# A nanobody against the delta subunit of methyl-viologen-reducing hydrogenase

The nanobody covered a largely hydrophobic patch of helices, bordered by loops and acidic side chains, on the delta subunit of a bacterial methyl-viologen-reducing hydrogenase. All structures and outcomes here were predicted by modelling, and none was checked by experiment.

Target sequence: MARIVGFCCNYTAQVPVDVLEKEGVIGEGVIIRRLPCTGRLQVSELLDAFSDGAEAVFVAGCKMETCHNKTGSLRASKRVKYAKSLIEELGMDPQLVEMFFADRGSTADVVEAIKEMEKRTTKRSA

Starting nanobody: DVQLVESGGGVVQPGGSLRLSCVASGYSFRINFAGWYRQAPGKEREKVAHIFSPYNTGYADSAKGRFTISRDESKNTVYLQMNSLRPEDTAAYYCRALDLSSLRFYWGQGTLVTVSS

Modelled complex:
Amino acid sequence: MARIVGFCCNYTAQVPVDVLEKEGVIGEGVIIRRLPCTGRLQVSELLDAFSDGAEAVFVAGCKMETCHNKTGSLRASKRVKYAKSLIEELGMDPQLVEMFFADRGSTADVVEAIKEMEKRTTKRSA
Amino acid sequence: DVQLVESGGGVVQPGGSLRLSCVASGYSFRINFAGWYRQAPGKEREKVAHIFSPYNTGYADSAKGRFTISRDESKNTVYLQMNSLRPEDTAAYYCRALDLSSLRFYWGQGTLVTVSS
């Protein structure tokens, strides 16, 4: 059961989560699901990840500077904002779902998103 | 139509226990995020507990250590186990849950809990 679930645009770097976990760069239980475009990601998929056991969820989409069609990432960010309102309604920290924009092919941007979400979950489990 | 139905309320003495159930009725409703709320006479409705997953639950200060929220996906049911009940727990208890397919929250009609000698 994944602790952190990331939905990543195919234009973002493929992150070797198994290797990074073994090396201690990130914690265990990180799953990345890749999509042709984050603009097709529905709010229900974000919430389903939580109900399946994720403690935090993020979306990584293209930055405007590196993507001809920023509408997809913009739609994803609006859907993340709506997901924040839904989880907050029952008292979950809305920061446990988040939108990130990553440079094309940047492993660092995606790893930073993972680490940020790890930080948010660790802060709550104390 | 979609409905949430609570059961398990009743009259109990101080120190007693009750288990509330909330089951979704209606086609394709799948209880997702859920919570329990209560409203005592003359007071505003307050959150008691919530559940997003087996590993992500939360409680109001007044409920911590005495109440446990859980979910049984096979029965499409959310529970509130209430232990060490006190007279101040007397209230109507309401289930609230998100339907994942419609992205809408629904309220149950409530079940009454009375804690008195």

Numbering runs sequentially along each chain rather than by an antibody scheme. Substitutions were always in the nanobody, and each variant was built from and compared with the best design so far.

## The helical face

The first variant was p.Phe52Glu/p.Arg96Asp/p.Leu100Glu. Phe52 had packed against target Leu90 and Met92, Arg96 had formed a salt bridge with target Glu89, and Leu100 had rested on target Ser44 and Leu47. Predicted affinity decreased sharply, and no reliable binding arrangement emerged. The new acids probably suited neither the hydrophobic patch nor the negative charge of Glu89.

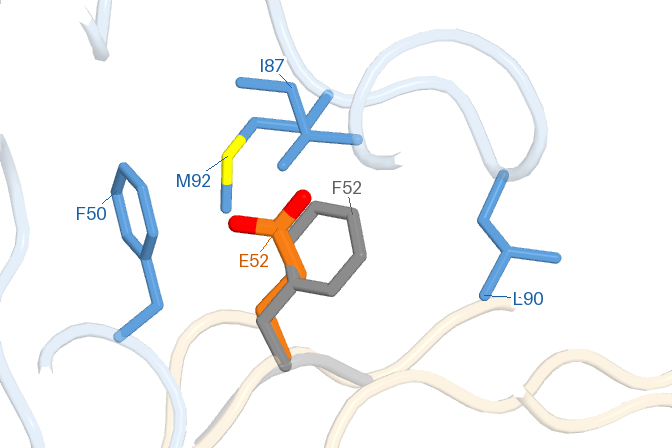
Position 52 in p.Phe52Glu, overlaid on the earlier pose near target Leu90 and Met92, with the old side chain gray, the new one orange and target residues blue. In every panel, a dashed line is a polar contact in that particular model; the text follows the consensus of the predictions, so the two can differ.

In p.Asn32Leu/p.Ser53Pro/p.Leu100Glu, Asn32 had hydrogen-bonded to target Ser51, Ser53 had grazed that region, and Leu100 had lain against target Leu47. The decrease in predicted affinity was again large, with no dependable pose. Both variants so far placed glutamate at 100, a plausible liability beside target Leu47 and Asp48.

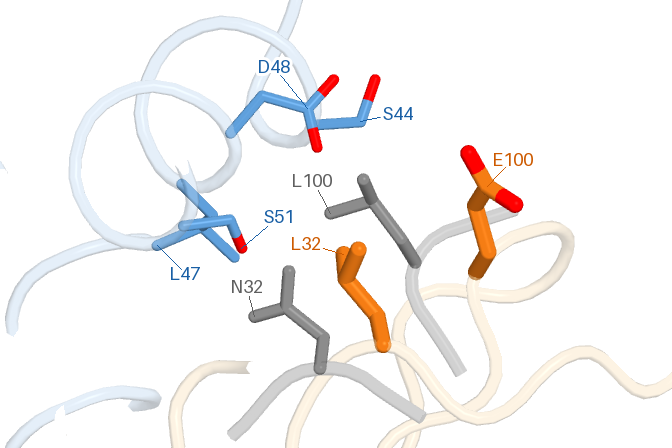
The p.Asn32Leu/p.Leu100Glu substitutions near target Ser44, Leu47, Asp48 and Ser51.

Next, p.Phe33Leu/p.Leu100Ile replaced Phe33, which touched target Leu47, Phe50 and Ile87, and the leucine on target Ser44 and Leu47. Predicted affinity increased, and both substitutions were carried forward. Leu33 packed on target Leu47 and Ser51, while Ile100 kept its predecessor's partners. These aliphatic shapes may have fitted the helix better, although their separate contributions were unknown.

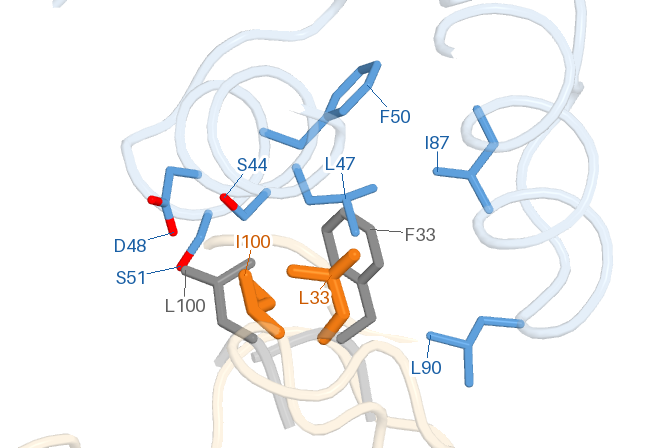
The p.Phe33Leu/p.Leu100Ile substitutions near target Ser44, Leu47, Phe50 and Ser51.

## The rim and the Leu90 patch

Of the residues altered in p.Ile31Asn/p.Tyr55His/p.Ser102Thr, only Tyr55 had a steady partner, target Met1. Predicted affinity decreased. His55 only brushed target Glu55, Asn31 made marginal contacts, and the nanobody's Asn32 and Arg71 lost their hydrogen bonds to target Ser51, which may have contributed.

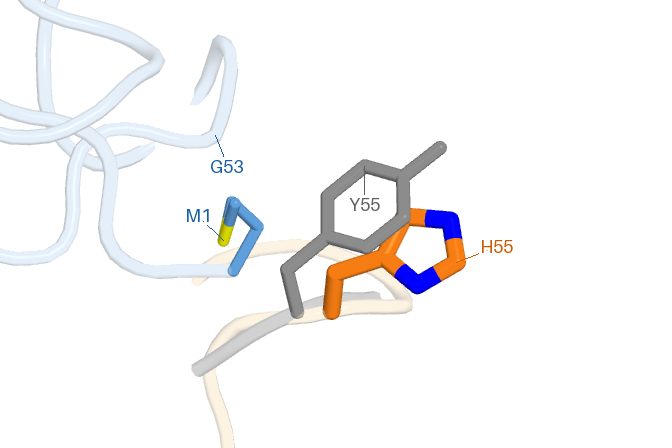
The p.Tyr55His substitution near target Met1 and Gly53.

The variant p.Pro54Arg/p.Ser102Thr/p.Phe105Leu changed two residues without steady contacts, plus Phe105, which lay on target Leu86, Glu89 and Leu90. An increase in predicted affinity made this the best design so far. Leu105 kept those partners, and framework Tyr37 and Lys47 gained hydrogen bonds to the backbone of target Gly91. The smaller leucine may have let the framework settle, though it was not tested alone.

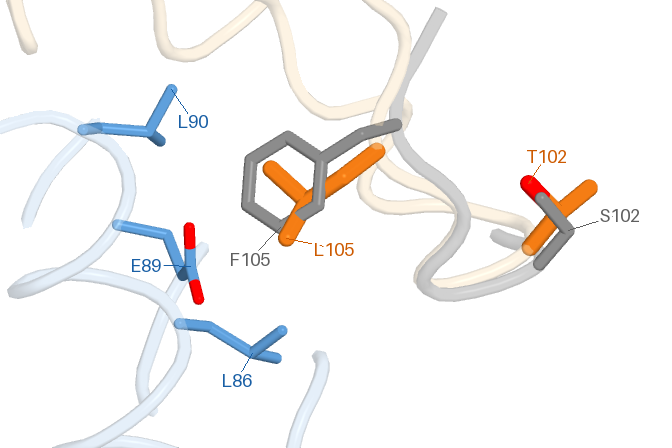
The p.Phe105Leu/p.Ser102Thr substitutions, with target Leu86, Glu89 and Leu90.

With p.Ser28Thr/p.Ile31Asn/p.Tyr55His, the only steady contact involved was again that of Tyr55 with target Met1. Predicted affinity decreased. His55 still reached Met1, but the framework bonds to target Gly91 disappeared. Asn31 and His55 had now appeared together in two decreases, leaving their effects unresolved.

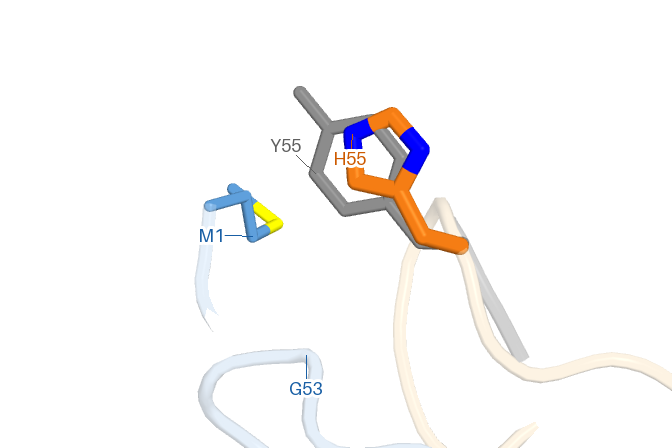
The p.Tyr55His substitution beside target Met1 and Gly53.

Before p.Phe52Leu/p.Leu98Val/p.Ile100Leu, Phe52 spanned target Phe50, Ile87, Leu90 and Met92, Leu98 touched target Leu47 and Leu90, and Ile100 met target Ser44, Leu47 and Asp48. Predicted affinity decreased steeply. Leu52 retained only Met92, Val98 hardly reached its partners, and Leu100 lost Asp48. The smaller residues at 52 and 98 probably left the hydrophobic core underfilled.

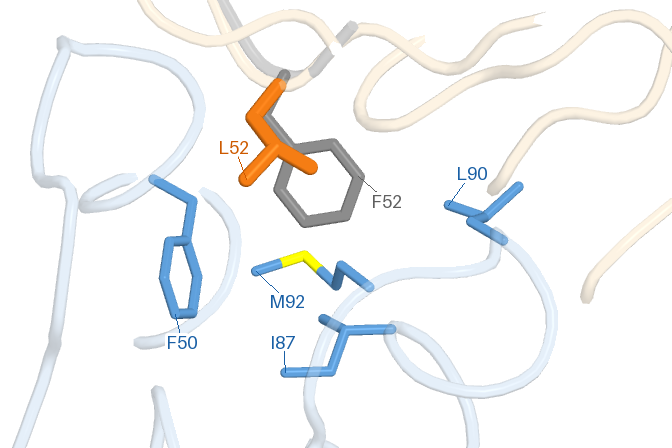
The p.Phe52Leu substitution near target Phe50, Ile87, Leu90 and Met92.

## CDR2 and the neighboring loops

In p.His50Pro/p.Tyr55His/p.Thr57Ile, His50 had hydrogen-bonded to the backbone of target Gly91 and packed on Gly91 and Met92. Tyr55 had touched target Met1, and Thr57 had no steady partner. Predicted affinity increased, and all three substitutions were kept. Pro50 preserved the packing without the hydrogen bond, and His55 stayed on Met1. The Ile57 backbone and Asn56 bonded to target Arg124, while Tyr37 bonded to the target Leu90 backbone. Proline may have favorably reshaped the start of CDR2, and histidine at 55 was evidently tolerable here.

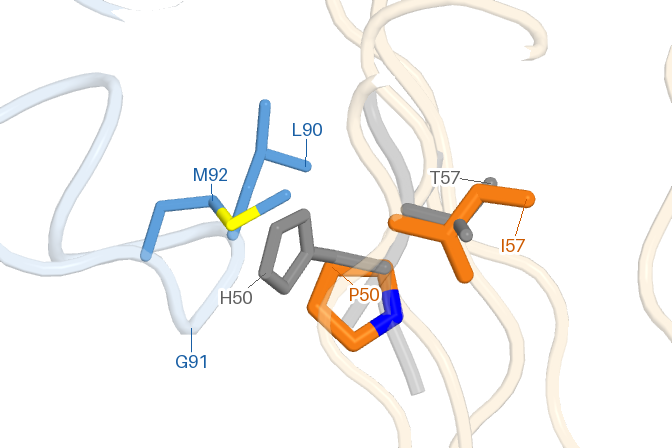
The p.His50Pro/p.Thr57Ile substitutions, with target Leu90, Gly91 and Met92.

Three leucines changed in p.Leu33Pro/p.Leu98Ile/p.Leu103Ile. Leu33 and Leu98 had bridged target Leu47 and Leu90, and Leu103 had covered target Val43, Tyr82 and Leu86. A large decrease in predicted affinity followed. Pro33 made no steady contact, Ile98 kept only Leu90, and Ile103 exchanged Val43 for Ser44. Proline and the β-branched isoleucines apparently could not reproduce leucine's packing at these sites.

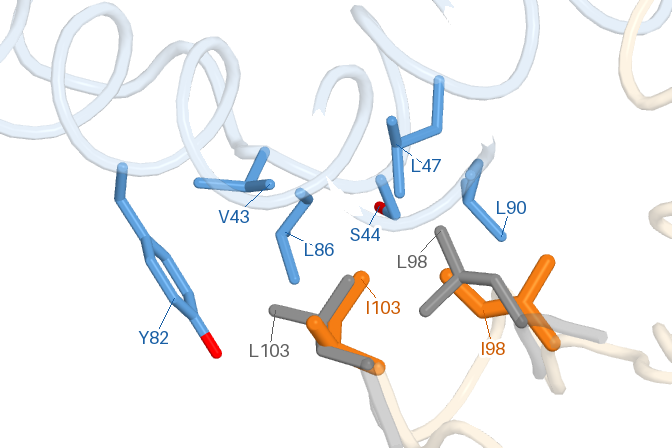
The p.Leu103Ile/p.Leu98Ile substitutions near target Val43, Leu47, Tyr82, Leu86 and Leu90.

The pair p.Ser53Leu/p.Asn56Arg replaced a serine that skimmed target Phe50, Ser51 and Gly53, and an asparagine bonded to target Arg124 and the Ala54 backbone. Predicted affinity decreased greatly. Leu53 gained no firm contact, and Arg56 traded those bonds for a salt bridge with target Glu55. An exposed ion pair was perhaps poor compensation.

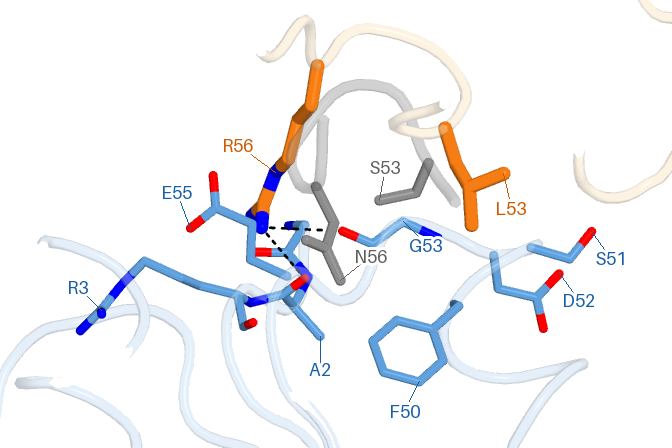
The p.Asn56Arg/p.Ser53Leu substitutions near target Phe50, Ser51, Gly53 and Glu55, with the old binder overlaid on the new pose.

In p.Ser28Asp/p.Pro50His/p.Ile100Leu, Ser28 had no steady partner, Pro50 had lain on target Gly91 and Met92, and Ile100 on target Ser44, Leu47 and Asp48. Predicted affinity showed a large decrease. His50 regained its bond to Gly91, but Leu100 touched only Leu47, and Asn56 lost target Arg124. Both reversions may have undone useful contacts.

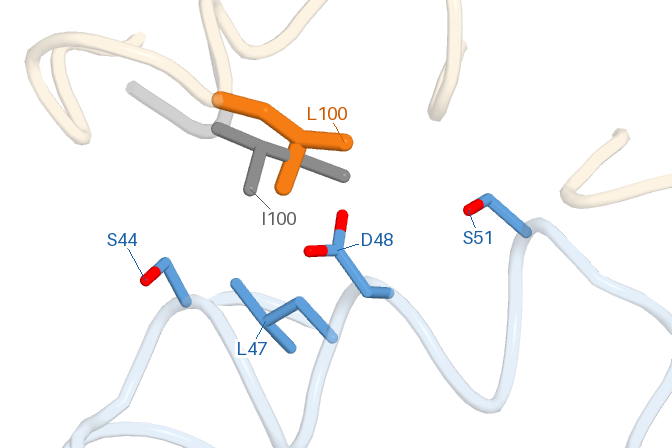
The p.Ile100Leu substitution near target Ser44, Leu47, Asp48 and Ser51.

The small residues replaced in p.Ala34Pro/p.Gly58Ser had made only glancing contacts, Ala34 with target Leu90 and Gly58 with target Met92 and Arg124. Predicted affinity decreased sharply. Neither replacement touched the target steadily, and Tyr37, Lys47 and Pro50 lost packing on target Leu90 or Gly91. Backbone distortion was a possible cause, since proline removes an amide hydrogen and glycine permits unusual conformations.

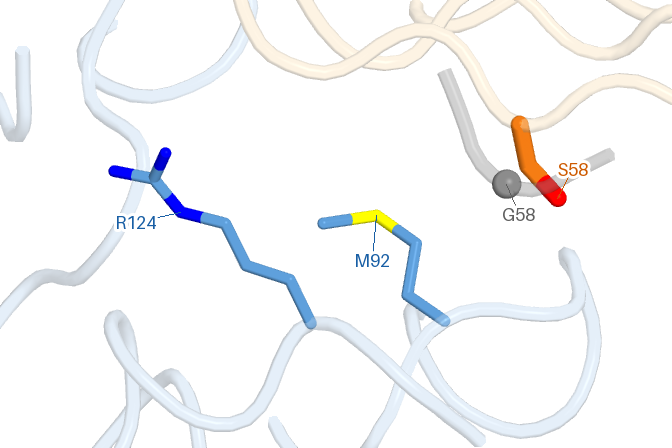
The p.Gly58Ser substitution near target Met92 and Arg124.

## The hydrophobic core and its edges

The double reversion p.Pro50His/p.Leu105Phe removed the proline on target Gly91 and Met92 and the leucine on target Glu89 and Leu90. Predicted affinity decreased substantially. His50 bonded to the Leu90 backbone and Phe105 also reached target Leu86, but Tyr37 and Lys47 lost their hydrogen bonds to the target backbone. The bulkier rings may have displaced the framework.

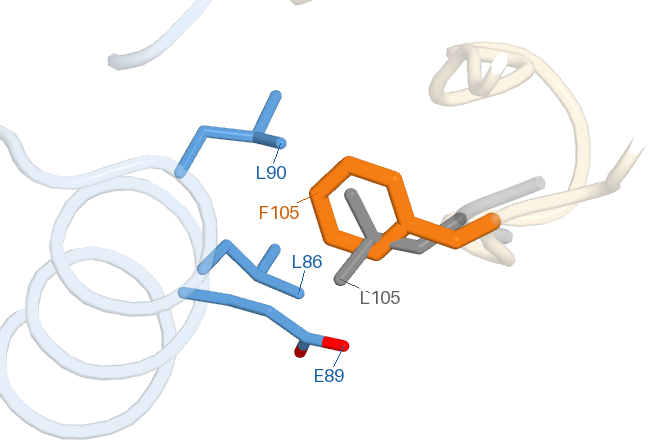
The p.Leu105Phe substitution near target Leu86, Glu89 and Leu90.

For p.Leu33Met/p.Pro50His, the original partners were target Leu47, Phe50, Ser51 and Leu90 for Leu33, and target Gly91 and Met92 for Pro50. Predicted affinity decreased. Met33 kept all but Ser51, and His50 bonded to Gly91, while the bonds from Tyr37 to target Leu90 and from Asn56 to target Arg124 vanished. Every return to His50 had lost that Tyr37 bond, suggesting that proline supported it.

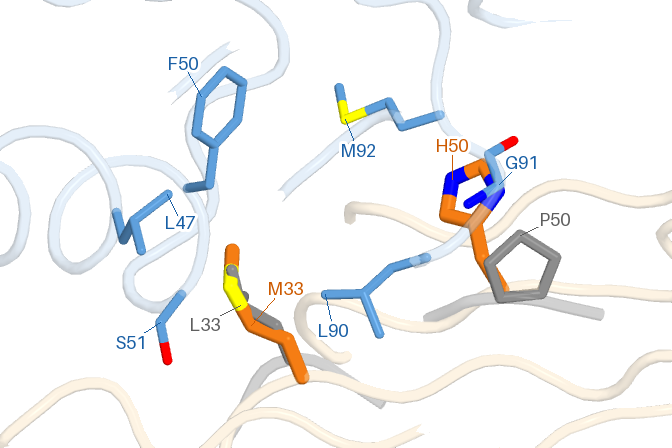
The p.Leu33Met/p.Pro50His substitutions near target Leu47, Phe50, Leu90, Gly91 and Met92.

The variant p.Ala34Val/p.Phe52Trp/p.Ser53Phe enlarged Phe52, seated among target Phe50, Ile87, Leu90 and Met92, and two residues that only grazed the target. The result was a large decrease in predicted affinity. The nanobody shifted, Trp52 kept only Met92, Phe53 found no steady partner, and Val34 still just brushed Leu90. The added bulk probably could not be accommodated.

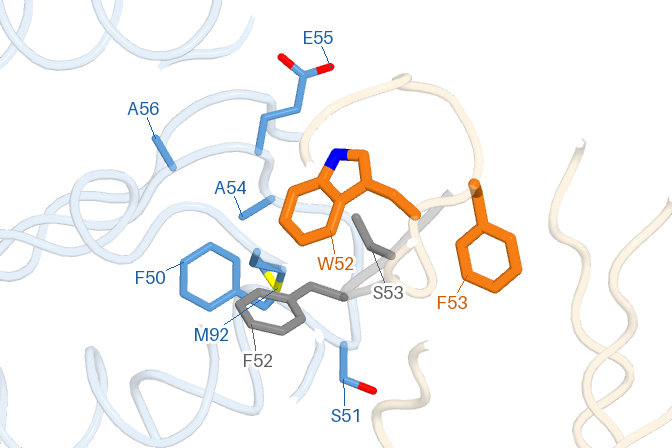
The p.Phe52Trp/p.Ser53Phe substitutions near target Phe50, Ser51 and Met92, with the old binder overlaid on the new pose.

In p.Asn56Asp/p.Leu103Phe, Asn56 had bonded to target Ala54 and Arg124, and Leu103 had packed on target Val43, Tyr82 and Leu86. Predicted affinity decreased strongly. Phe103 additionally reached target Leu47, but the pose moved and Asp56 had no steady contact. Aspartate lacks asparagine's side-chain hydrogen-bond donor, and the larger ring may have pushed the nanobody aside.

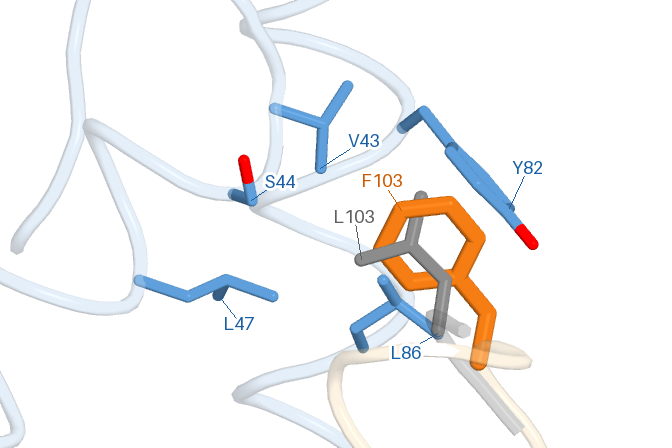
The p.Leu103Phe substitution near target Val43, Leu47, Tyr82 and Leu86.

The substitutions p.Leu33Val/p.Ile100Arg altered two residues that shared target Leu47, with Leu33 also touching target Phe50, Ser51 and Leu90, and Ile100 target Ser44 and Asp48. Predicted affinity decreased by a wide margin. Val33 retained only Leu90, and Arg100 touched Ser44 and formed a salt bridge with Asp48. Neither covered Leu47, a loss that probably outweighed the ion pair.

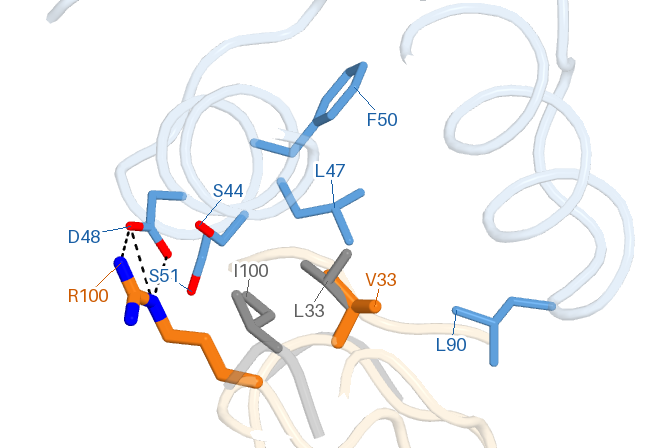
The p.Ile100Arg/p.Leu33Val substitutions near target Ser44, Leu47, Asp48 and Leu90.

## The whole interface

The best design overall carried p.Phe33Leu/p.His50Pro/p.Pro54Arg/p.Tyr55His/p.Thr57Ile/p.Leu100Ile/p.Ser102Thr/p.Phe105Leu. Its interface was confidently modelled, and its predicted affinity had increased greatly from the start.

Final nanobody: DVQLVESGGGVVQPGGSLRLSCVASGYSFRINLAGWYRQAPGKEREKVAPIFSRHNIGYADSAKGRFTISRDESKNTVYLQMNSLRPEDTAAYYCRALDISTLRLYWGQGTLVTVSS

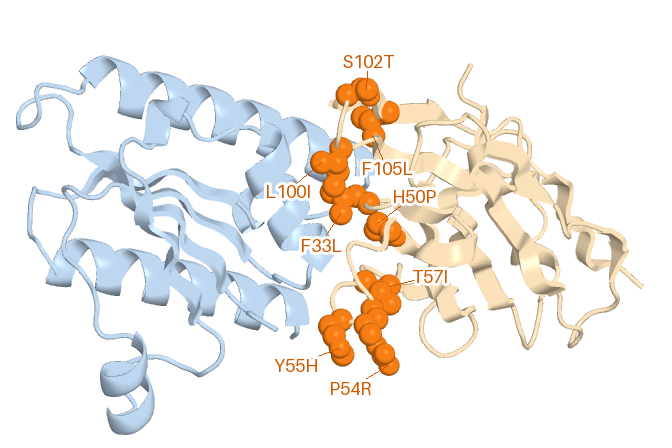
The final complex, with the target pale blue, the nanobody pale orange and side chains that differ from the start as orange spheres.

Because substitutions came in groups, preferences at single positions remained inferences. The predictions favored closely fitted hydrophobic side chains around target Leu47 and Leu90: leucine at nanobody positions 33, 98, 103 and 105, isoleucine at 100, phenylalanine at 52, and compact proline at 50 against target Gly91 and Met92.

At the rim, they favored Tyr37 and Lys47 bonding to the target backbone at Leu90 and Gly91, Arg96 pairing with target Glu89, and neutral Asn56 and the Ile57 backbone engaging target Arg124. They argued against charges at 52, 56 or 100, shortened core side chains, extra bulk at 52, 53, 103 or 105, and proline at 33 or 34. New salt bridges did not rescue predicted affinity when packing or hydrogen bonds were lost.